# Antibody binding at a charged patch on a DUF2087 domain

The target is a DUF2087 domain-containing protein from a bacterium; DUF marks a protein family whose function was unknown when it was named. The binder is an antibody Fv, a heavy-chain variable domain paired with a light-chain one. Residues in each chain are numbered sequentially from 1, not by an antibody scheme.

Target sequence: MSRDPIEGYFDREGRLMLWPSRKRGDLRQLVLKRLIARFEPEREYSEMEVNAILKAAHTFEDPALLRRELFDGGFLDRLPDGSRYRRIISEDDASPPA

Starting design: VH: EVKLHQSGAELVNPGASVKISCKAPGYTLKSRIFEWVKQRPGHGLEWIGEILLKIGRANYNEKFKDKATFTADTSSNTAYMQLSSLTSDDSAVYYCAKGLFEYWGQGTTVTVSS VL: DIELTQSPSSMYASLGERVTITCKASQDIENLLNWFQQKPGKSPKTLIYHATELADGVPSRFSGSGSGQDYSLIISSLEFEDMGIYYCLQYNNSPYTFGGGTKLELK

Computed backbone of the complex, before any changes:
Amino acid sequence: MSRDPIEGYFDREGRLMLWPSRKRGDLRQLVLKRLIARFEPEREYSEMEVNAILKAAHTFEDPALLRRELFDGGFLDRLPDGSRYRRIISEDDASPPA
Amino acid sequence: EVKLHQSGAELVNPGASVKISCKAPGYTLKSRIFEWVKQRPGHGLEWIGEILLKIGRANYNEKFKDKATFTADTSSNTAYMQLSSLTSDDSAVYYCAKGLFEYWGQGTTVTVSS
Amino acid sequence: DIELTQSPSSMYASLGERVTITCKASQDIENLLNWFQQKPGKSPKTLIYHATELADGVPSRFSGSGSGQDYSLIISSLEFEDMGIYYCLQYNNSPYTFGGGTKLELK
Repeated sequence: MSRDPIEGYFDREGRLMLWPSRKRGDLRQLVLKRLIARFEPEREYSEMEVNAILKAAHTFEDPALLRRELFDGGFLDRLPDGSRYRRIISEDDASPPA
Repeated sequence: EVKLHQSGAELVNPGASVKISCKAPGYTLKSRIFEWVKQRPGHGLEWIGEILLKIGRANYNEKFKDKATFTADTSSNTAYMQLSSLTSDDSAVYYCAKGLFEYWGQGTTVTVSS
Repeated sequence: DIELTQSPSSMYASLGERVTITCKASQDIENLLNWFQQKPGKSPKTLIYHATELADGVPSRFSGSGSGQDYSLIISSLEFEDMGIYYCLQYNNSPYTFGGGTKLELK
């Protein structure tokens, strides 16, 4: 199929090795979309649980950045108690008609 | 460069309400959060809260939860802040921000008179 | 609430001088800190985000450093247009909080 434009950003274990340049917002969105896939729909997470998932997903010890980027990008929701997070289901995840 | 456009200055009576808008250009669609900030001389800068545009989820600084109400229109990439029961303490410049506070609006001055 | 303490609260500096402004957080804020400049009657202009990342259109004489609780904004060679008030802002923990500002004046 087409080449994966973010393939070079991940190691053999699927961990993010490098956060893309700020001029490559297109790649940042693709990275965030891949990272959010590690979160289950309909499940609430504490901040500590979010950070643990992200620590396992990348190699440069910055889970706080990735959590804030996921929140700012609309991939994670912060629930009313302010300390709980939930994955936001994208409309683009809908399957096309058969 | 990237500029958020806020609605114009407001002069209002005590006890009234005001609604401030903040519109982001379409090319900033990747950022989904609008932040709101209050600035008064002698009181510094205070974060009021934020709204997640797509789902309308608002998070408020506890100090402002009974003062400010956030709404949003995702189709126009516009956020709104309503300030209610205005007093002289609400006279300030109000800013919106986006992109992890990288981009700021021009500010909206609210003056609560007599 | 996380307190951000800026130092100094005001200062005078000469053109061409290296200027350092500090921001100390009351707890670890994990590099979720921005620096912005504000001139009288103007909106804030972000200089540095994520502690060290230079914002678009900001001259390279500006830089940020630090981690944990201790952060600095550096102007390598002061220019006339750099006069104004500088603020730090943390966005790690709600409520997000600002430093008290540093007024930078010529001389």

The site on the target is rich in charge. Basic residues R22, R67, R68 and R78 lie among acidic ones, including E47, D62, E69, D72 and D77, with greasy spots at L65, F71 and I88 and flexible glycines at G73 and G74. In the starting design, the heavy chain covers the stretch around D72 and D77, while the light chain reaches R22, D62, L65 and R67. Both chains approach R68.

Structures and outcomes alike come from computation, not the bench, so every binding effect below is a prediction. Each variant is built on the best design so far, and its changes are kept only if it becomes the new best.

## 1. Heavy-chain L100D

L100 sits in CDR-H3, the heavy chain's third binding loop, and packs against the target's R68, E69 and D72. This variant puts an acid there. What is the expected affinity change?

An increase. The predicted gain is a plain one, and L100D is carried forward. D100 forms a salt bridge with R68 and still packs on R68 and D72, though it also sits near the like charges of E69 and D72. The likely reason is that a negative side chain suits R68 better than a greasy one does, enough to outweigh the acidic neighbors.

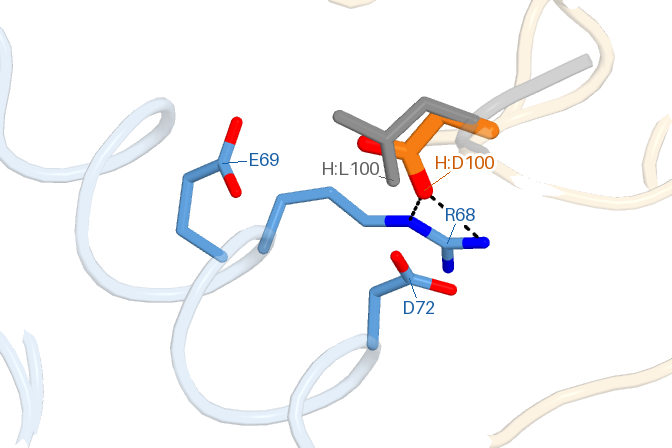
Heavy-chain L100D beside the target's R68, E69 and D72, with the old side chain in gray, the new one in orange and the target's residues in blue. Only one of the repeated predictions is pictured each time, with dashes for its possible hydrogen bonds; the text counts only contacts that most of the models share.

## 2. Heavy-chain R32N + light-chain Y91W

Heavy-chain R32, in CDR-H1, pairs backbone to backbone with the target's D72 and packs on G73 and G74. Light-chain Y91, in CDR-L3, packs on R68. How does a variant with both changes compare with the best design so far?

It probably underperforms it, so neither change is kept. That is not obvious from the contacts. N32 keeps the backbone pairing with D72, and its side chain adds hydrogen bonds to the backbone of D72 and G73. W91 still packs on R68. Elsewhere, light-chain E30 loses its salt bridge with R67, which may contribute, but the contacts don't settle the matter or show which change is responsible.

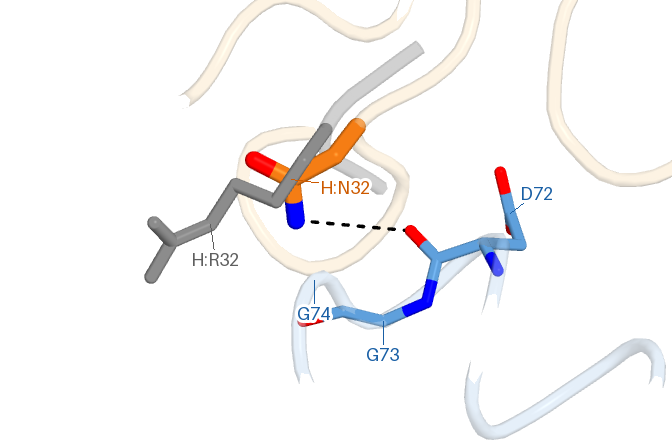
Heavy-chain R32N, from the variant that also carries light-chain Y91W, near the target's D72, G73 and G74.

## 3. Heavy-chain S31R

S31 is also in CDR-H1, where it hydrogen-bonds to the target's D72. The change swaps a small polar side chain for a long, positively charged one. Would it leave the binder binding the target any differently from the best design so far?

No, essentially no differently, according to the prediction, and S31 stays. R31 packs on D72 and forms a salt bridge with it in place of the serine's hydrogen bond. One favorable contact with D72 seems to have replaced another, with little net gain.

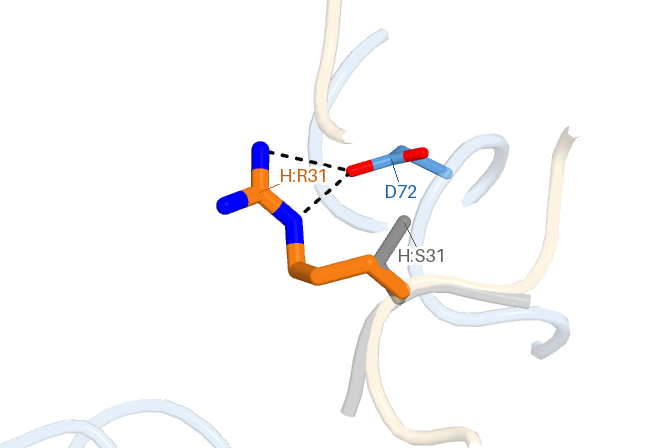
Heavy-chain S31R and the target's D72.

## 4. Heavy-chain S31I + heavy-chain D100R

S31 hydrogen-bonds to the target's D72. D100 holds a salt bridge with R68 and packs on R68 and D72, with the acids E69 and D72 close by. This variant makes the first residue greasy and reverses the charge of the second. What is the expected affinity change?

A decrease, and a large one; neither change is carried forward. I31 has no steady contact with the target. R100 does find partners, forming salt bridges with E69 and D72, but it also comes near the like charge of R28. Meanwhile, R32 loses its backbone pairing with D72 and its packing on G73 and G74. Losing those contacts along with the D100–R68 pair probably outweighs the new salt bridges, though the two changes can't be separated here.

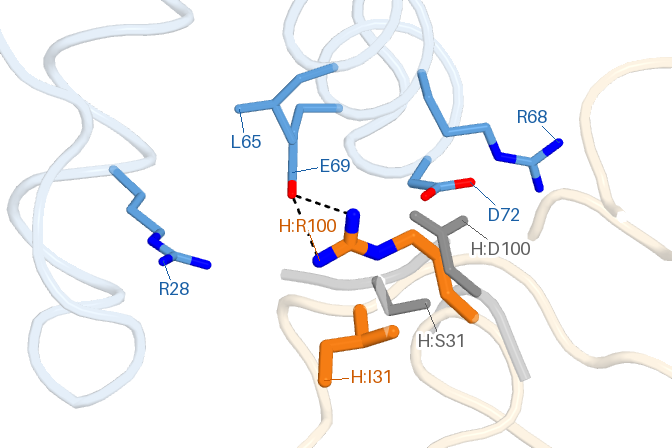
Heavy-chain S31I and D100R, with the target's R28, L65, R68, E69 and D72.

## 5. Light-chain H50Y + light-chain Y91V

Light-chain H50, in CDR-L2, hydrogen-bonds to the target's D62 and packs on L65. Y91, in CDR-L3, packs on R68. How does the variant carrying both changes measure up to the best design so far?

It probably falls short of it, and both original residues stay. Y50 packs on L65, R68 and E69 and hydrogen-bonds to E69, but the link to D62 is gone. V91 still packs on R68, while heavy-chain D100 loses its packing on R68 and D72. Giving up the D62 hydrogen bond may be part of the cost, but with two changes made together, neither can be singled out.

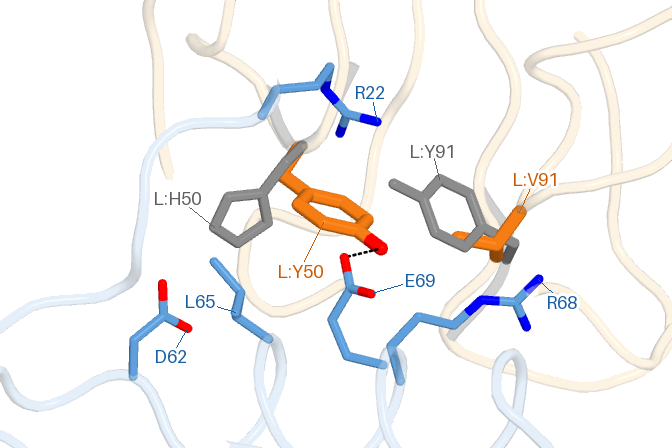
Light-chain H50Y and Y91V near the target's R22, D62, L65, R68 and E69.

## 6. Light-chain H50L

Here H50 changes alone. The histidine hydrogen-bonds to the target's D62 and packs on L65; leucine is similar in bulk but purely greasy. Would this leave the binder binding the target any differently from the best design so far?

Yes, more weakly, by the model's estimate, so H50 is retained. L50 still packs on L65 but can't hydrogen-bond to D62. Heavy-chain Y103 picks up a hydrogen bond to R22, which evidently doesn't make up the difference. The simplest inference is that this position needs a polar group for D62 as well as something to cover L65.

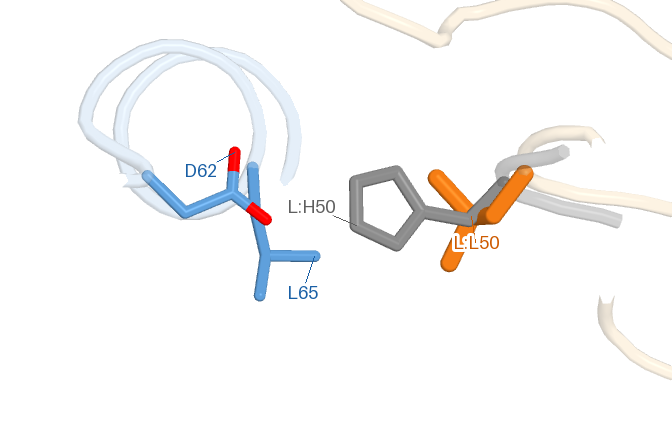
Light-chain H50L facing the target's D62 and L65.

## 7. Heavy-chain R57W

R57 sits in CDR-H2, where it packs on the target's D77 and forms a salt bridge with it. Tryptophan is large and aromatic but carries no charge. What is the expected affinity change?

A decrease, again predicted to be large, and R57 stays. The model doesn't place W57 reliably enough for its contacts to be read. What can be said is that tryptophan cannot form a salt bridge with D77, and losing that charge pairing probably accounts for at least part of the drop.

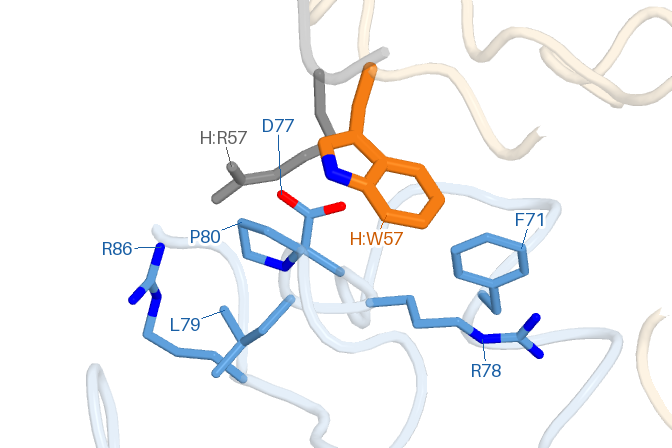
Heavy-chain R57W in the region of the target's F71, D77, R78, L79, P80 and R86.

## 8. Heavy-chain K30Y

K30, in CDR-H1, packs on the target's G25 and Q29 at the edge of the site. The change trades a flexible, charged chain for an aromatic ring. How does this variant compare with the best design so far?

It probably outperforms it, by a plain margin, and K30Y joins L100D in the best design. Y30 keeps the packing on G25 and Q29 and extends it to D26. D100 no longer packs on R68 or D72, though its salt bridge with R68 remains. The broad aromatic surface of tyrosine probably suits this shallow contact better than lysine does.

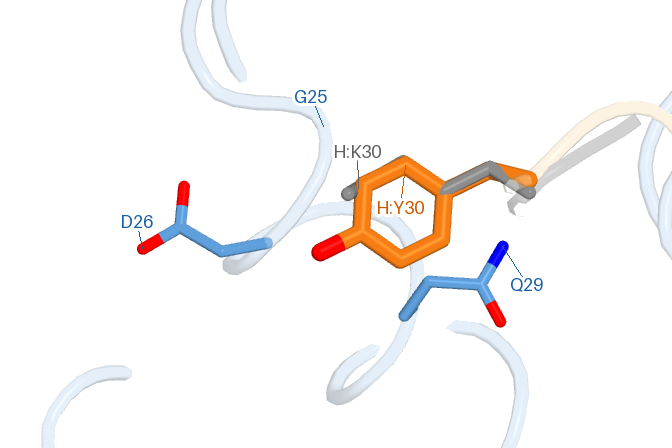
Heavy-chain K30Y against the target's G25, D26 and Q29.

## 9. Heavy-chain L52F + light-chain Y49E

Heavy-chain L52, in CDR-H2, makes only marginal contact with the target's F71, G74, D77 and I88. Light-chain Y49, a framework residue, hydrogen-bonds to R22 and packs on it. Would changing both leave the binder binding the target any differently from the best design so far?

No, the prediction shows no real difference, and neither change is adopted. F52 packs on F71, and E49 replaces the tyrosine's contacts with a salt bridge to R22. Light-chain E53 also reaches R22, but heavy-chain I55 loses its packing on D77. Gains and losses appear to cancel, although the pair could hide opposing effects.

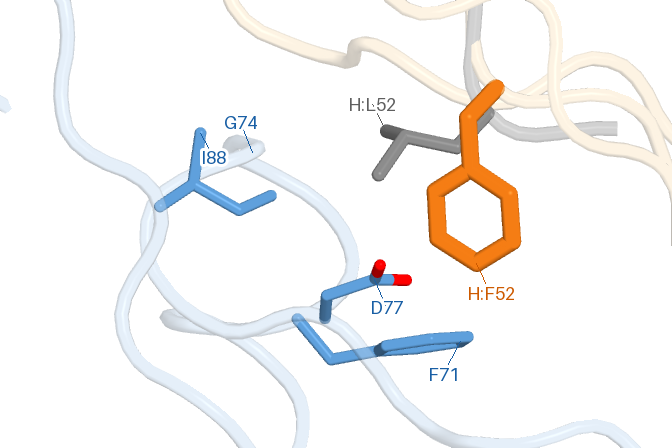
Heavy-chain L52F, from the variant that also carries light-chain Y49E, near the target's F71, G74, D77 and I88.

## 10. Heavy-chain I33V

I33, in CDR-H1, packs on the target's F71 and D72. Valine is the same kind of side chain, only slightly smaller. What is the expected affinity change?

None to speak of, and the isoleucine stays. V33 packs on the same two residues, and heavy-chain Y103 gains a hydrogen bond to R22. So small a trim probably leaves enough greasy surface to cover F71.

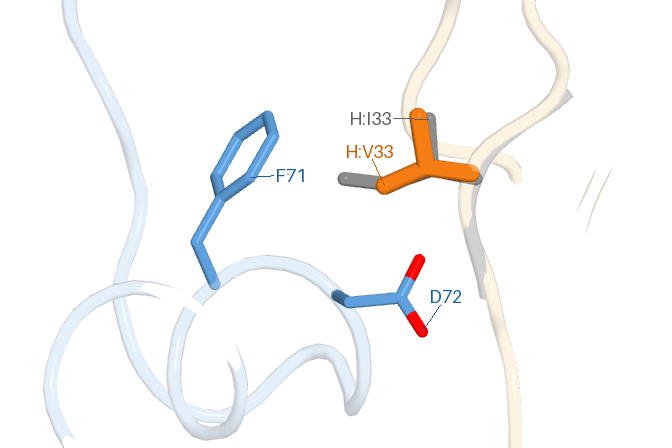
Heavy-chain I33V packed near the target's F71 and D72.

## 11. Light-chain N93K + light-chain S94G

N93 and S94 are neighbors in CDR-L3, and neither has a steady contact with the target. The variant puts a positive charge at one and removes the side chain at the other. How does it compare with the best design so far?

It probably performs better, again by a plain margin, and both changes are carried forward. K93 forms a salt bridge with E47 and packs on G82, while G94 pairs backbone to backbone with P80. Nearby, the backbone of light-chain N92 and the side chain of heavy-chain R57 each hydrogen-bond to the backbone of R78, though heavy-chain E50 loses its salt bridge with R78. The new charge pairing with E47 is a likely contributor, but this variant alone can't divide the credit.

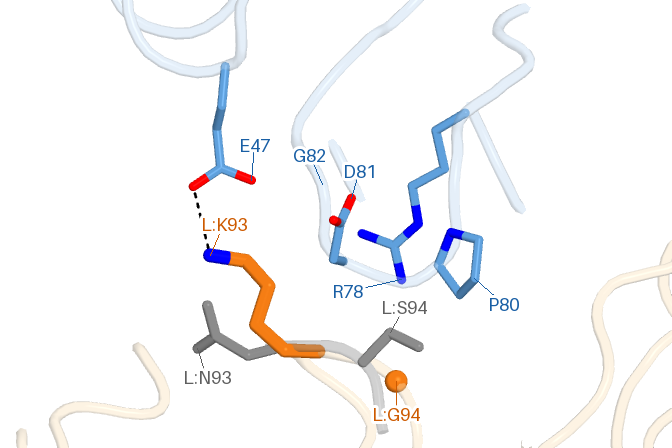
Light-chain N93K and S94G near the target's E47, R78, P80, D81 and G82.

## 12. Heavy-chain G26M

G26, in CDR-H1, only just comes near the target's P97. Methionine offers a long, flexible, greasy side chain. Would it leave the binder binding the target any differently from the best design so far?

No, the predicted binding is essentially unchanged, and the glycine stays. M26 makes no steady contact with the target, so the added bulk probably has nothing to grip.

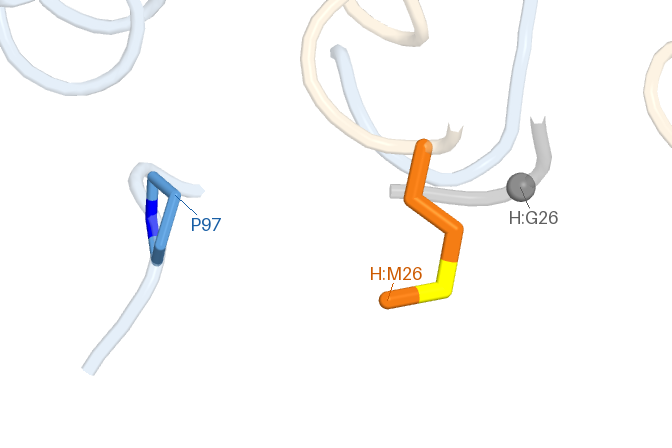
Heavy-chain G26M and the target's P97.

## 13. Light-chain K93D

K93 forms a salt bridge with the target's E47 and packs on G82. This variant reverses its charge and leaves G94 in place. What is the expected affinity change?

A decrease, so K93 stays. D93 has no steady contact with the target. An acid cannot pair with the acidic E47, which is the likely reason for the loss. Because only this position changes, the result also supports a real role for K93 in the best design.

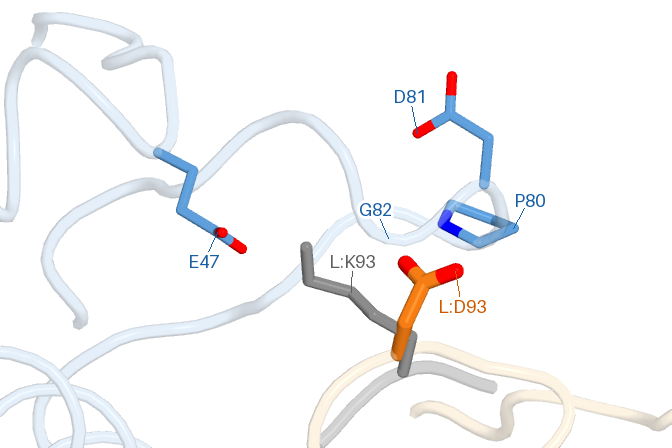
Light-chain K93D near the target's E47, P80, D81 and G82.

## 14. Heavy-chain D100F

D100, in CDR-H3, holds a salt bridge with the target's R68 while sitting near the like charges of E69 and D72. Phenylalanine would remove the charge and add a large ring. How does this variant compare with the best design so far?

It probably underperforms it by a wide margin, and D100 is kept. F100 packs on R68, F71 and D72, but the salt bridge is gone. So are the hydrogen bonds that heavy-chain R57 and light-chain N92 make to the backbone of R78. More packing doesn't seem to compensate for losing the charge pairing with R68.

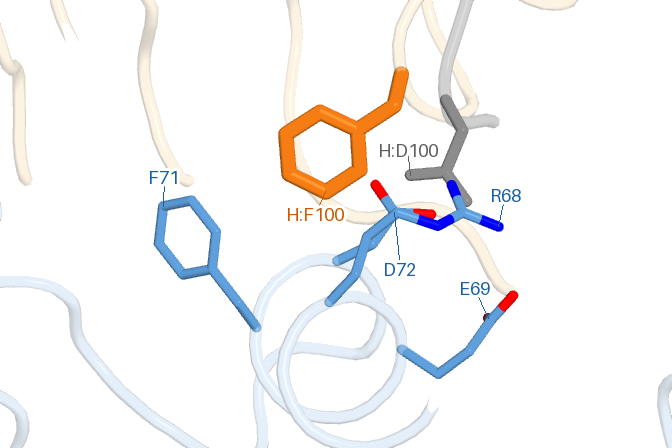
Heavy-chain D100F among the target's R68, E69, F71 and D72.

## 15. Heavy-chain G26F

This change returns to G26, which lies at the fringe of the interface near the target's P97, and tries an aromatic ring. Would it leave the binder binding the target any differently from the best design so far?

No, any difference is predicted to be negligible, and G26 remains. F26 finds no steady contact with the target. As with methionine, the side chain probably sits too far out to matter.

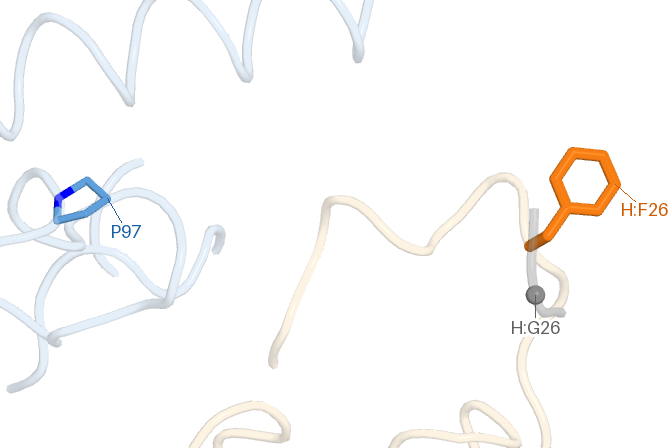
Heavy-chain G26F and the target's P97.

## 16. Heavy-chain T28I

T28 is another CDR-H1 residue, with no steady contact with the target. Isoleucine replaces its polar group with a greasier side chain. What is the expected affinity change?

None to speak of, and T28 stays. I28 makes no steady contact either. D100 gains some packing on D72, with no predicted benefit. A change this far from the target probably has little direct influence on binding.

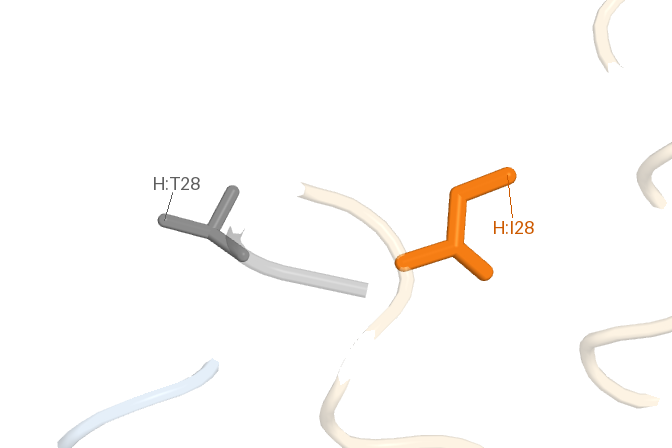
Heavy-chain T28I, with the old binder laid onto the new pose; no target residue is close enough to be drawn.

## The final design

The best design overall carries heavy-chain K30Y and L100D with light-chain N93K and S94G. It is predicted to bind far more strongly than the starting design, though whether it binds at all remains untested.

Final design: VH: EVKLHQSGAELVNPGASVKISCKAPGYTLYSRIFEWVKQRPGHGLEWIGEILLKIGRANYNEKFKDKATFTADTSSNTAYMQLSSLTSDDSAVYYCAKGDFEYWGQGTTVTVSS VL: DIELTQSPSSMYASLGERVTITCKASQDIENLLNWFQQKPGKSPKTLIYHATELADGVPSRFSGSGSGQDYSLIISSLEFEDMGIYYCLQYNKGPYTFGGGTKLELK

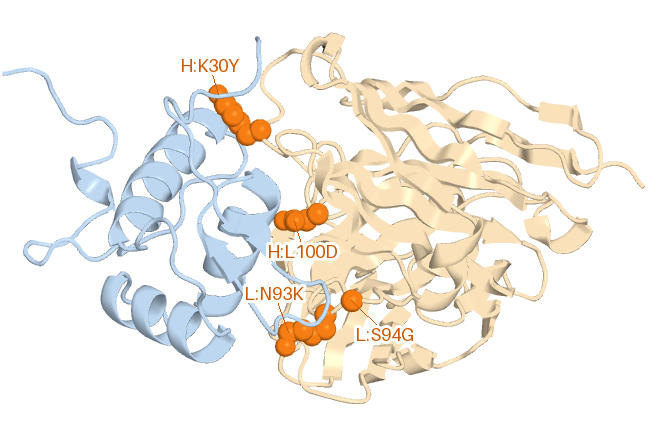
The whole final complex, with the target in pale blue, the binder in pale orange and the side chains that differ from the start shown as orange spheres.

## What this target wants from a binder

Above all, the predictions favor matching charge with charge. Heavy-chain position 100 favors an acid facing R68: leucine and phenylalanine both rank lower, and arginine does too, though it was tried only alongside S31I. Heavy-chain R57 should stay positive for D77, since tryptophan is predicted to cost a great deal. Light-chain position 93 favors lysine, which can pair with E47, over aspartate. Glycine at 94 comes with a useful-looking backbone contact to P80, but its own share of the gain is unknown.

Other positions need a particular shape or polarity. Heavy-chain position 30 favors tyrosine's aromatic surface against G25, D26 and Q29. Light-chain H50 does two jobs, hydrogen-bonding to D62 and covering L65, and leucine manages only the second. Heavy-chain position 33 needs a modest greasy side chain over F71, and isoleucine and valine serve about equally well. At heavy-chain position 31, serine and arginine both satisfy D72; isoleucine does not touch it, though its effect was never isolated.

The main thing to avoid is giving up a charge pair or a key hydrogen bond for greasy bulk. There is also little to expect from heavy-chain positions 26 and 28, where the side chains tried find nothing steady to hold.